The target is the peptidoglycan-N-acetylmuramic acid deacetylase PdaC.

Target sequence: MIKRVFQYIILFLTITMYASSHAGATTIPPAEHHPNTETTSSTKKIAYLTFDDGPNKYTTQILNILKEKNGKATFFVIGGKVPHYKKTMQRLIKDGHYIGLHSMSHDVKRLYTGDPSALITEMEQTQSIVQQVTKLNSHLVRVPYGSMPYLKKNYRDALVSAQYKMWDWTIDTYDWKSYDNPSAILERVRNQSDEQVEVILMHDSSVTVQILPQVIDYLQSQGYKLLPYNPSSHLEVNFWKDTRL

Starting binder: MTAAEQLQYYIDTAREKKQDVAERKERAKSGDPDLIADYEELKDDLEVFLMAMADQLPDLEERLKREQQ

In silico complex, binder last:
């Protein structure tokens, strides 16, 4: 009822004042350091370019740019779109990219009910469709709108039981809302890419196609190698820091 | 992530999502069905986000109290 909504607003404002009076440094670490895996070359920097919500009409243009720039990436696809873009999906694999799973529906009211069964079902459906079209049996998920706060323990336990891995990101480019200012996408990458490993969120969109060559040129100029996800050496990149995923 | 950092993330994200809904509402006034659908999706996301965040507030409050000690 209205009183319940009002009580949530009051609690929210109270916690805001409490946290502000007790917060130390205000930086939330946006990226994980990679200190204890320096058995690899410590001068190597890796950027995982990732693209959500495809395949669509922009996906092929992204593939053309990646091929020209000698980069590989990871595409988190919506299962409902995959059958309409079979040739594009097959080219993704042929070009050496990886495919992750991004639900069937991308519908938060369907997926985030408190019961994980719809999320698991939709990820399994997308996995099956991707395997049918490309032969890749992918176990990497990215959930719609990021895992925090939606993926409480019961959701994460369900993903683990279904043998999935889960990625969020270290850099959100905000490309999805930067359609009138593509250069802001590049500036966010420039300002935030300072770790040995970055996982960069983008989307299959026209503004992303427009700026992607400059994003790639910048990352390569900083010594980043552009690699696809490697299921044989999974990196933990989730907001919950759940090491099972 | 400390309880304080997680709470600050929720505050900042809620503010950002509210701004995004308002911006898409303005674009949807054109009557373009795709822009209307985008607006409705962002509204749904904000609603679900707020409910998911609210479910965690009692735990965050308790963690904040312990972290002060």
């Amino acid at each position: 009822m209205i009183k319940r909504v009002f009580q949530y607003i009051i609690l929210f404002l109270t916690i805001t004042m409490y946290a502000s009076s007790h917060a130390g440094a205000t930086t939330i670490p946006p990226a994980e350091h990679h200190p204890n895996t320096e058995t690899t070359s410590s001068t190597k920097k890796i950027a995982y370019l990732t693209f959500d919500d495809g395949p669509n009409k922009y996906t092929t243009q992204i593939l053309n740019i990646l091929k020209e720039k000698n980069g590989k990436a990871t595409f988190f696809v919506i299962g409902g779109k995959v059958p309409h873009y079979k040739k594009t999906m097959q080219r993704l694999i042929k070009d050496g990219h990886y495919i992750g799973l991004h639900s069937m529906s991308h519908d938060v009211k369907r997926l985030y009910t408190g019961d994980p069964s719809a999320l698991i079902t939709e990820m399994e459906q997308t996995q099956s469709i991707v395997q049918q079209v490309t032969k890749l049996n992918s176990h990497l998920v990215r959930v719609p709108y990021g895992s925090m706060p939606y993926l409480k323990k019961n959701y994460r336990d369900a993903l683990v039981s279904a043998q999935y891995k889960m990625w969020d990101w270290t850099i959100d480019t905000y490309d999805w809302k930067s359609y009138d200012n593509p250069s802001a996408i590049l500036e966010r990458v420039r300002n935030q890419s300072d770790e040995q490993v970055e996982v960069i969120l983008m989307h299959d969109s026209s503004v992303t196609v427009q700026i992607l060559p400059q994003v790639i040129d910048y990352l390569q100029s900083q010594g980043y190698k552009l690699l696809p996800y490697n299921p044989s050496s999974h990196l933990e990149v989730n907001f919950w820091k759940d090491t099972r995923l | 992530m400390t309880a304080a950092e997680q709470l600050q993330y929720y505050i900042d994200t809620a503010r950002e999502k509210k701004q995004d809904v308002a911006e898409r509402k303005e674009r949807a006034k054109s009557g373009d069905p795709d822009l209307i659908a985008d607006y409705e999706e962002l509204k749904d996301d904000l609603e679900v986000f707020l409910m998911a965040m609210a479910d965690q507030l009692p735990d965050l409050e308790e963690r904040l109290k312990r972290e002060q000690q």

Every structure and outcome here is predicted; none comes from a measurement.

## Variant 1

Is the binder's Asp45 to Tyr variant better than, worse than or tied with the starting design?

Prediction: Worse. On the binder's second helix, Asp45 rests against target Tyr145 and hydrogen-bonds to target Tyr150. Tyrosine keeps the packing but loses the bond, and binder Val48 leaves target Tyr112. The ring may be too bulky here.

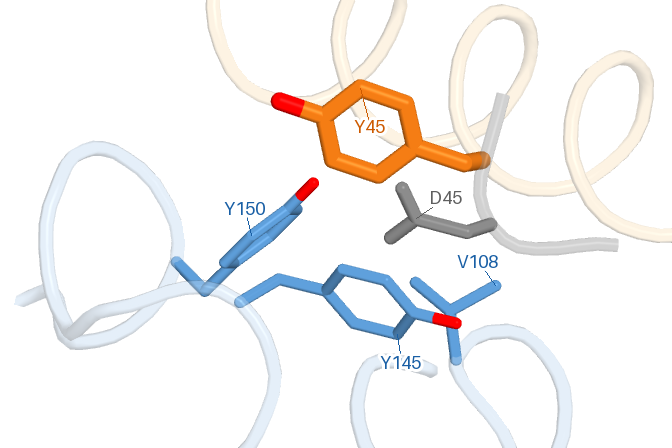
Asp45 to Tyr, with the old side chain gray, the new one orange, and target Val108, Tyr145 and Tyr150 blue. Only one of the repeated predictions is pictured each time, with dashes for its possible hydrogen bonds; the discussion ignores those that don't recur across predictions.

## Variant 2

Which way does binding move with Asp20 to Glu, Glu41 to Asp and Lys65 to Glu?

Prediction: Downward. Position 20 loses its salt bridge to target Lys177, and the shorter Asp41 no longer hydrogen-bonds to target His106 and Tyr145. Either loss could matter, whereas Lys65 has little contact to lose.

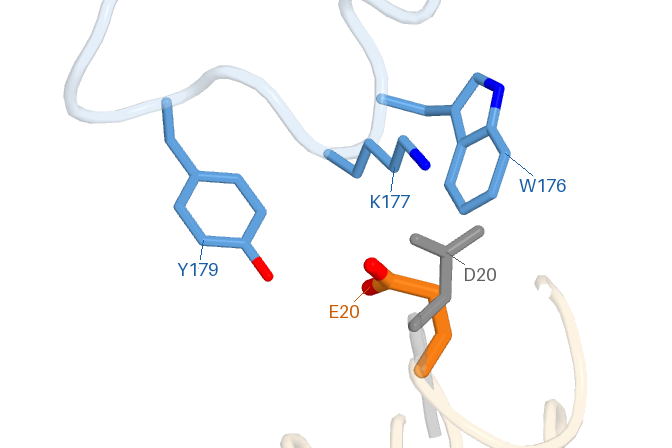
Asp20 to Glu beside target Trp176, Lys177 and Tyr179.

## Variant 3

Does a variant combining Asp44 to Trp, Asp45 to Leu and Ala54 to Trp deserve priority?

Prediction: No; expected binding falls sharply. No reliable bound structure emerges. Removing Asp44's salt bridge to target Lys109 while adding two large rings is a plausible cause.

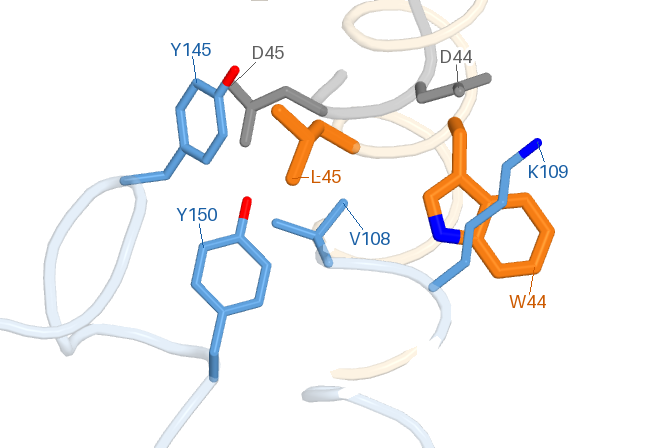
Asp45 to Leu and Asp44 to Trp near target Lys109, Tyr145 and Tyr150.

## Variant 4

Are Tyr10 to Arg, Glu23 to Asp and Asp55 to Phe together harmful or helpful?

Prediction: Very harmful, apparently. The substitutions remove a ring lying against target Met148 and Pro149 and an acid paired with target Lys152. The binder's placement becomes uncertain, so the new contacts are unknown.

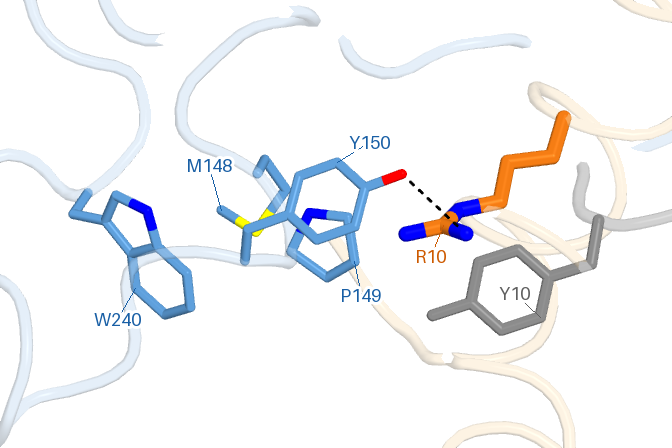
Tyr10 to Arg with target Met148, Pro149, Tyr150 and Trp240.

## Variant 5

If the starting design acquires Glu23 to Asp and Asp45 to Leu, where does binding go?

Prediction: Upward, most likely, making this the current lead. Leu45 stays against target Tyr145 but gives up the hydrogen bond to target Tyr150, while position 23 has no lasting contact either way. The contacts do not explain the gain.

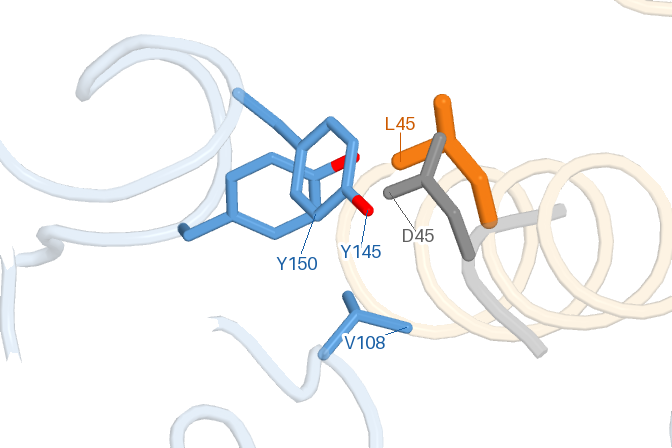
Asp45 to Leu beside target Val108, Tyr145 and Tyr150.

## Variant 6

With Met1 to Tyr, Lys17 to Leu and Leu45 to Asp, does binding match, exceed or fall short of the current lead's?

Prediction: It falls far short, with no dependable bound arrangement. Met1's packing against target Ile28 and Met148 may be missed, but no substitution can be blamed individually.

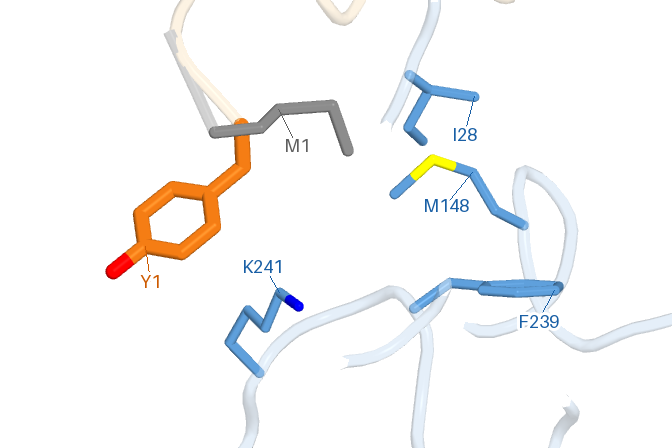
Met1 to Tyr, laid onto the earlier design's pose, near target Ile28 and Met148.

## Variant 7

Is Glu47 to Ile better, worse or a tie?

Prediction: Far worse. Binder Glu47, on the second helix, forms a salt bridge with target Lys109 that nonpolar isoleucine cannot make. This substitution alone leaves the complex uncertain, suggesting that the charge pair helps anchor it.

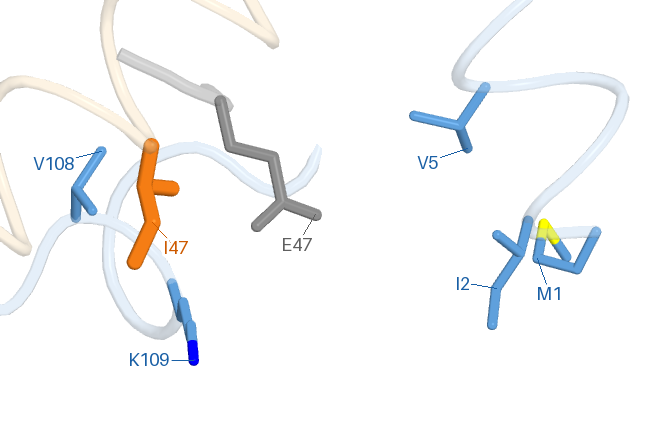
Glu47 to Ile near target Val5, Val108 and Lys109.

## Variant 8

In which direction do Met1 to Leu and Met51 to Phe take binding?

Prediction: Downward. Leu1 keeps methionine's partners and adds target Pro29, while Phe51 trades target Tyr8 for Val5. The binder shifts, perhaps into a poorer fit.

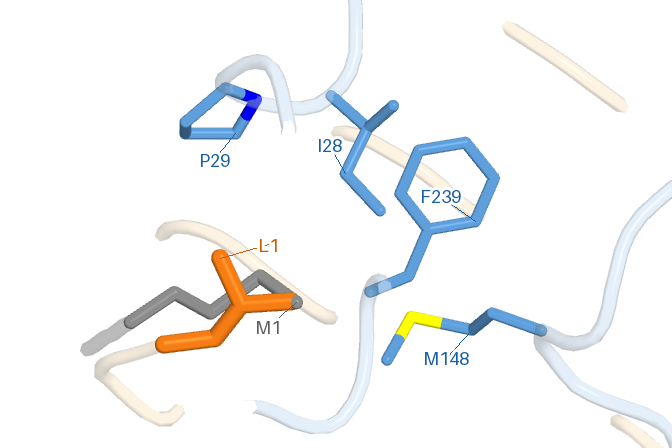
Met1 to Leu with target Ile28, Pro29 and Met148.

## Variant 9

Should Gln56 to Asp be a priority when choosing binders to make?

Prediction: Yes; modelled binding rises, and this becomes the current lead. A hydrogen bond to the backbone of target Pro149 gives way to a salt bridge with target Lys152, which leaves binder Asp55. As the binder shifts, its Ala52 backbone also bonds to that lysine and its Leu42 meets target Trp176. Position 56 seems well placed for an acid.

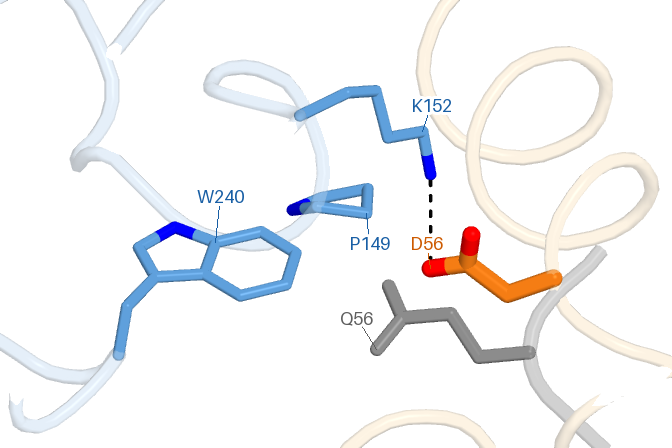
Gln56 to Asp beside target Pro149, Lys152 and Trp240.

## Variant 10

Do Tyr9 to Lys, Leu50 to Phe and Leu57 to Ser help or harm?

Prediction: They apparently do great harm, and the binder cannot be placed reliably. In the current lead, Tyr9 engages target Met148 and Leu57 covers target Phe12. Polar replacements probably suit these greasy partners poorly.

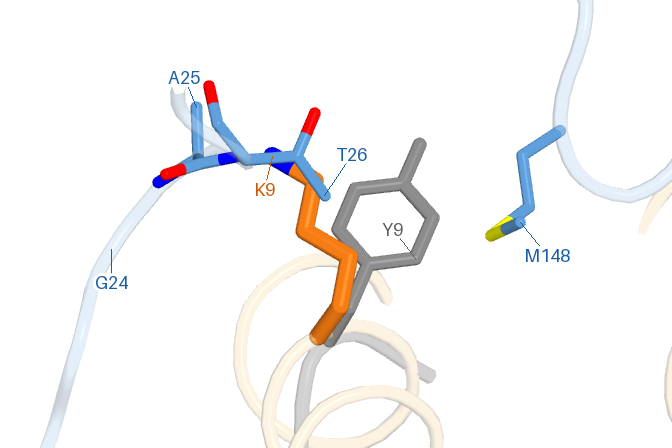
Tyr9 to Lys, laid onto the earlier design's pose, near target Thr26 and Met148.

## Variant 11

If the current lead takes on Thr13 to Gln, Leu45 to Asp and Asp55 to Glu, how does binding move?

Prediction: Most likely upward, and all three carry forward. Asp45 regains its hydrogen bond to target Tyr150, and binder Glu41 regains contact with target His106 and Tyr145. Gln13 and Glu55 only graze the target. The restored polar network may help, but Asp45 cannot take sole credit, since variant 5 improves while removing it.

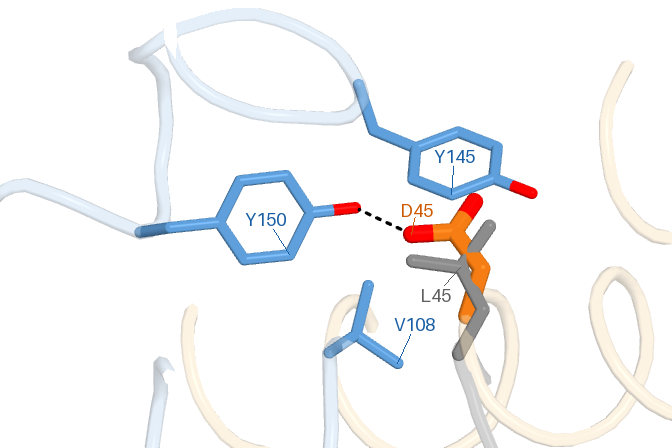
Leu45 to Asp with target Val108, Tyr145 and Tyr150.

## Variant 12

Does a variant with Asp12 to Glu and Glu41 to Lys retain, exceed or fall short of the current lead's binding?

Prediction: It falls short. Lys41 loses the hydrogen bonds to target His106 and Tyr145, and binder Glu16 loses its salt bridge to target Lys177. Position 12 is peripheral, so the charge reversal is the likelier cause.

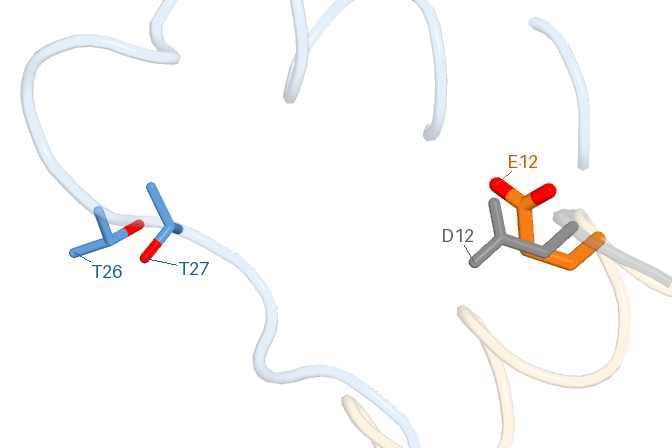
Asp12 to Glu near target Thr26 and Thr27.

## Variant 13

Is Val48 to Ile with Ala52 to Tyr better, worse or a tie?

Prediction: Far worse. Tyr52 adds hydrogen bonds to the target backbone at Tyr112 and Gly114. However, position 48 loses target Tyr112, and binder Glu47's salt bridge to target Lys109 breaks. Extra bulk may disrupt more than the new bonds repay.

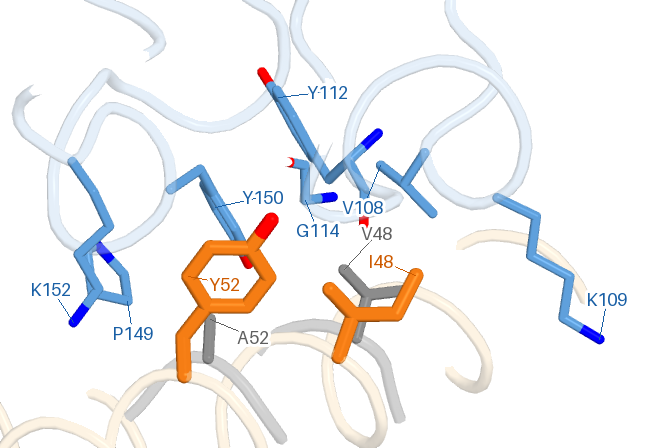
Ala52 to Tyr and Val48 to Ile among target Lys109, Tyr112, Gly114 and Tyr150.

## Variant 14

Which way does binding go with Tyr9 to Leu and Asp20 to Tyr?

Prediction: Steeply downward. Both first-helix positions keep their packing partners, but the binder shifts and target Lys177 loses its salt bridges to binder positions 16 and 20. Packing apparently cannot replace that charge pairing.

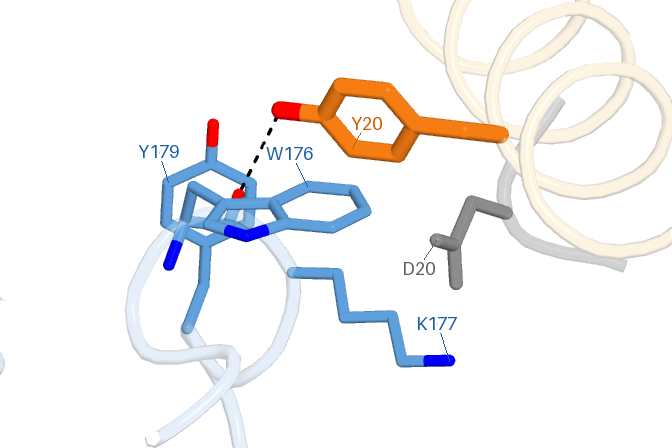
Asp20 to Tyr beside target Trp176, Lys177 and Tyr179.

## Variant 15

Is Tyr9 to Phe with Asp44 to Glu worth prioritizing?

Prediction: No; computed binding drops greatly. Phe9 still lies against target Met148. The longer Glu44 loses the salt bridge to target Lys109 and approaches target Asp107, where like charges probably repel.

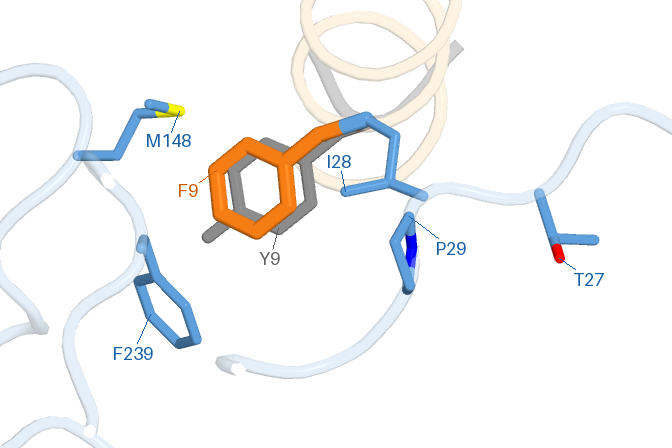
Tyr9 to Phe near target Ile28, Pro29 and Met148.

## What the predictions favor

The best design is variant 11, predicted to bind far better than the start. It carries Thr13 to Gln, Glu23 to Asp, Asp55 to Glu and Gln56 to Asp, with Asp45 restored.

Final binder: MTAAEQLQYYIDQAREKKQDVADRKERAKSGDPDLIADYEELKDDLEVFLMAMAEDLPDLEERLKREQQ

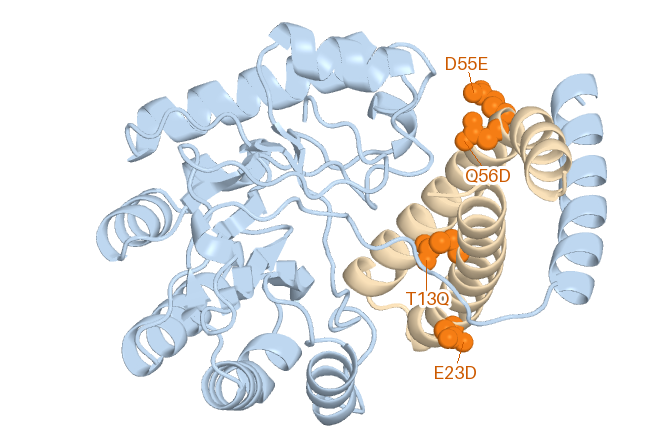
The final complex, with the target pale blue, the binder pale orange and side chains that differ from the start as orange spheres.

The predictions favor binder acids facing three target lysines: Glu16 and Asp20 at Lys177, Asp44 and Glu47 at Lys109, and Asp56 at Lys152. Single substitutions support positions 47 and 56 most directly. Binder Glu41 supplies hydrogen bonds to target His106 and Tyr145, while position 45 accommodates aspartate or leucine but fares worse with tyrosine.

They also favor keeping the binder's hydrophobic packing: Met1, Tyr9 and Tyr10 on target Met148; Val48, Phe49 and a small Ala52 around target Tyr150; and Leu7, Ile11 and Leu57 on target Ile15. Changes to avoid, judged mostly from combined substitutions, are removing the paired acids, altering their length at 20, 41 or 44, and adding bulk at 48 and 52.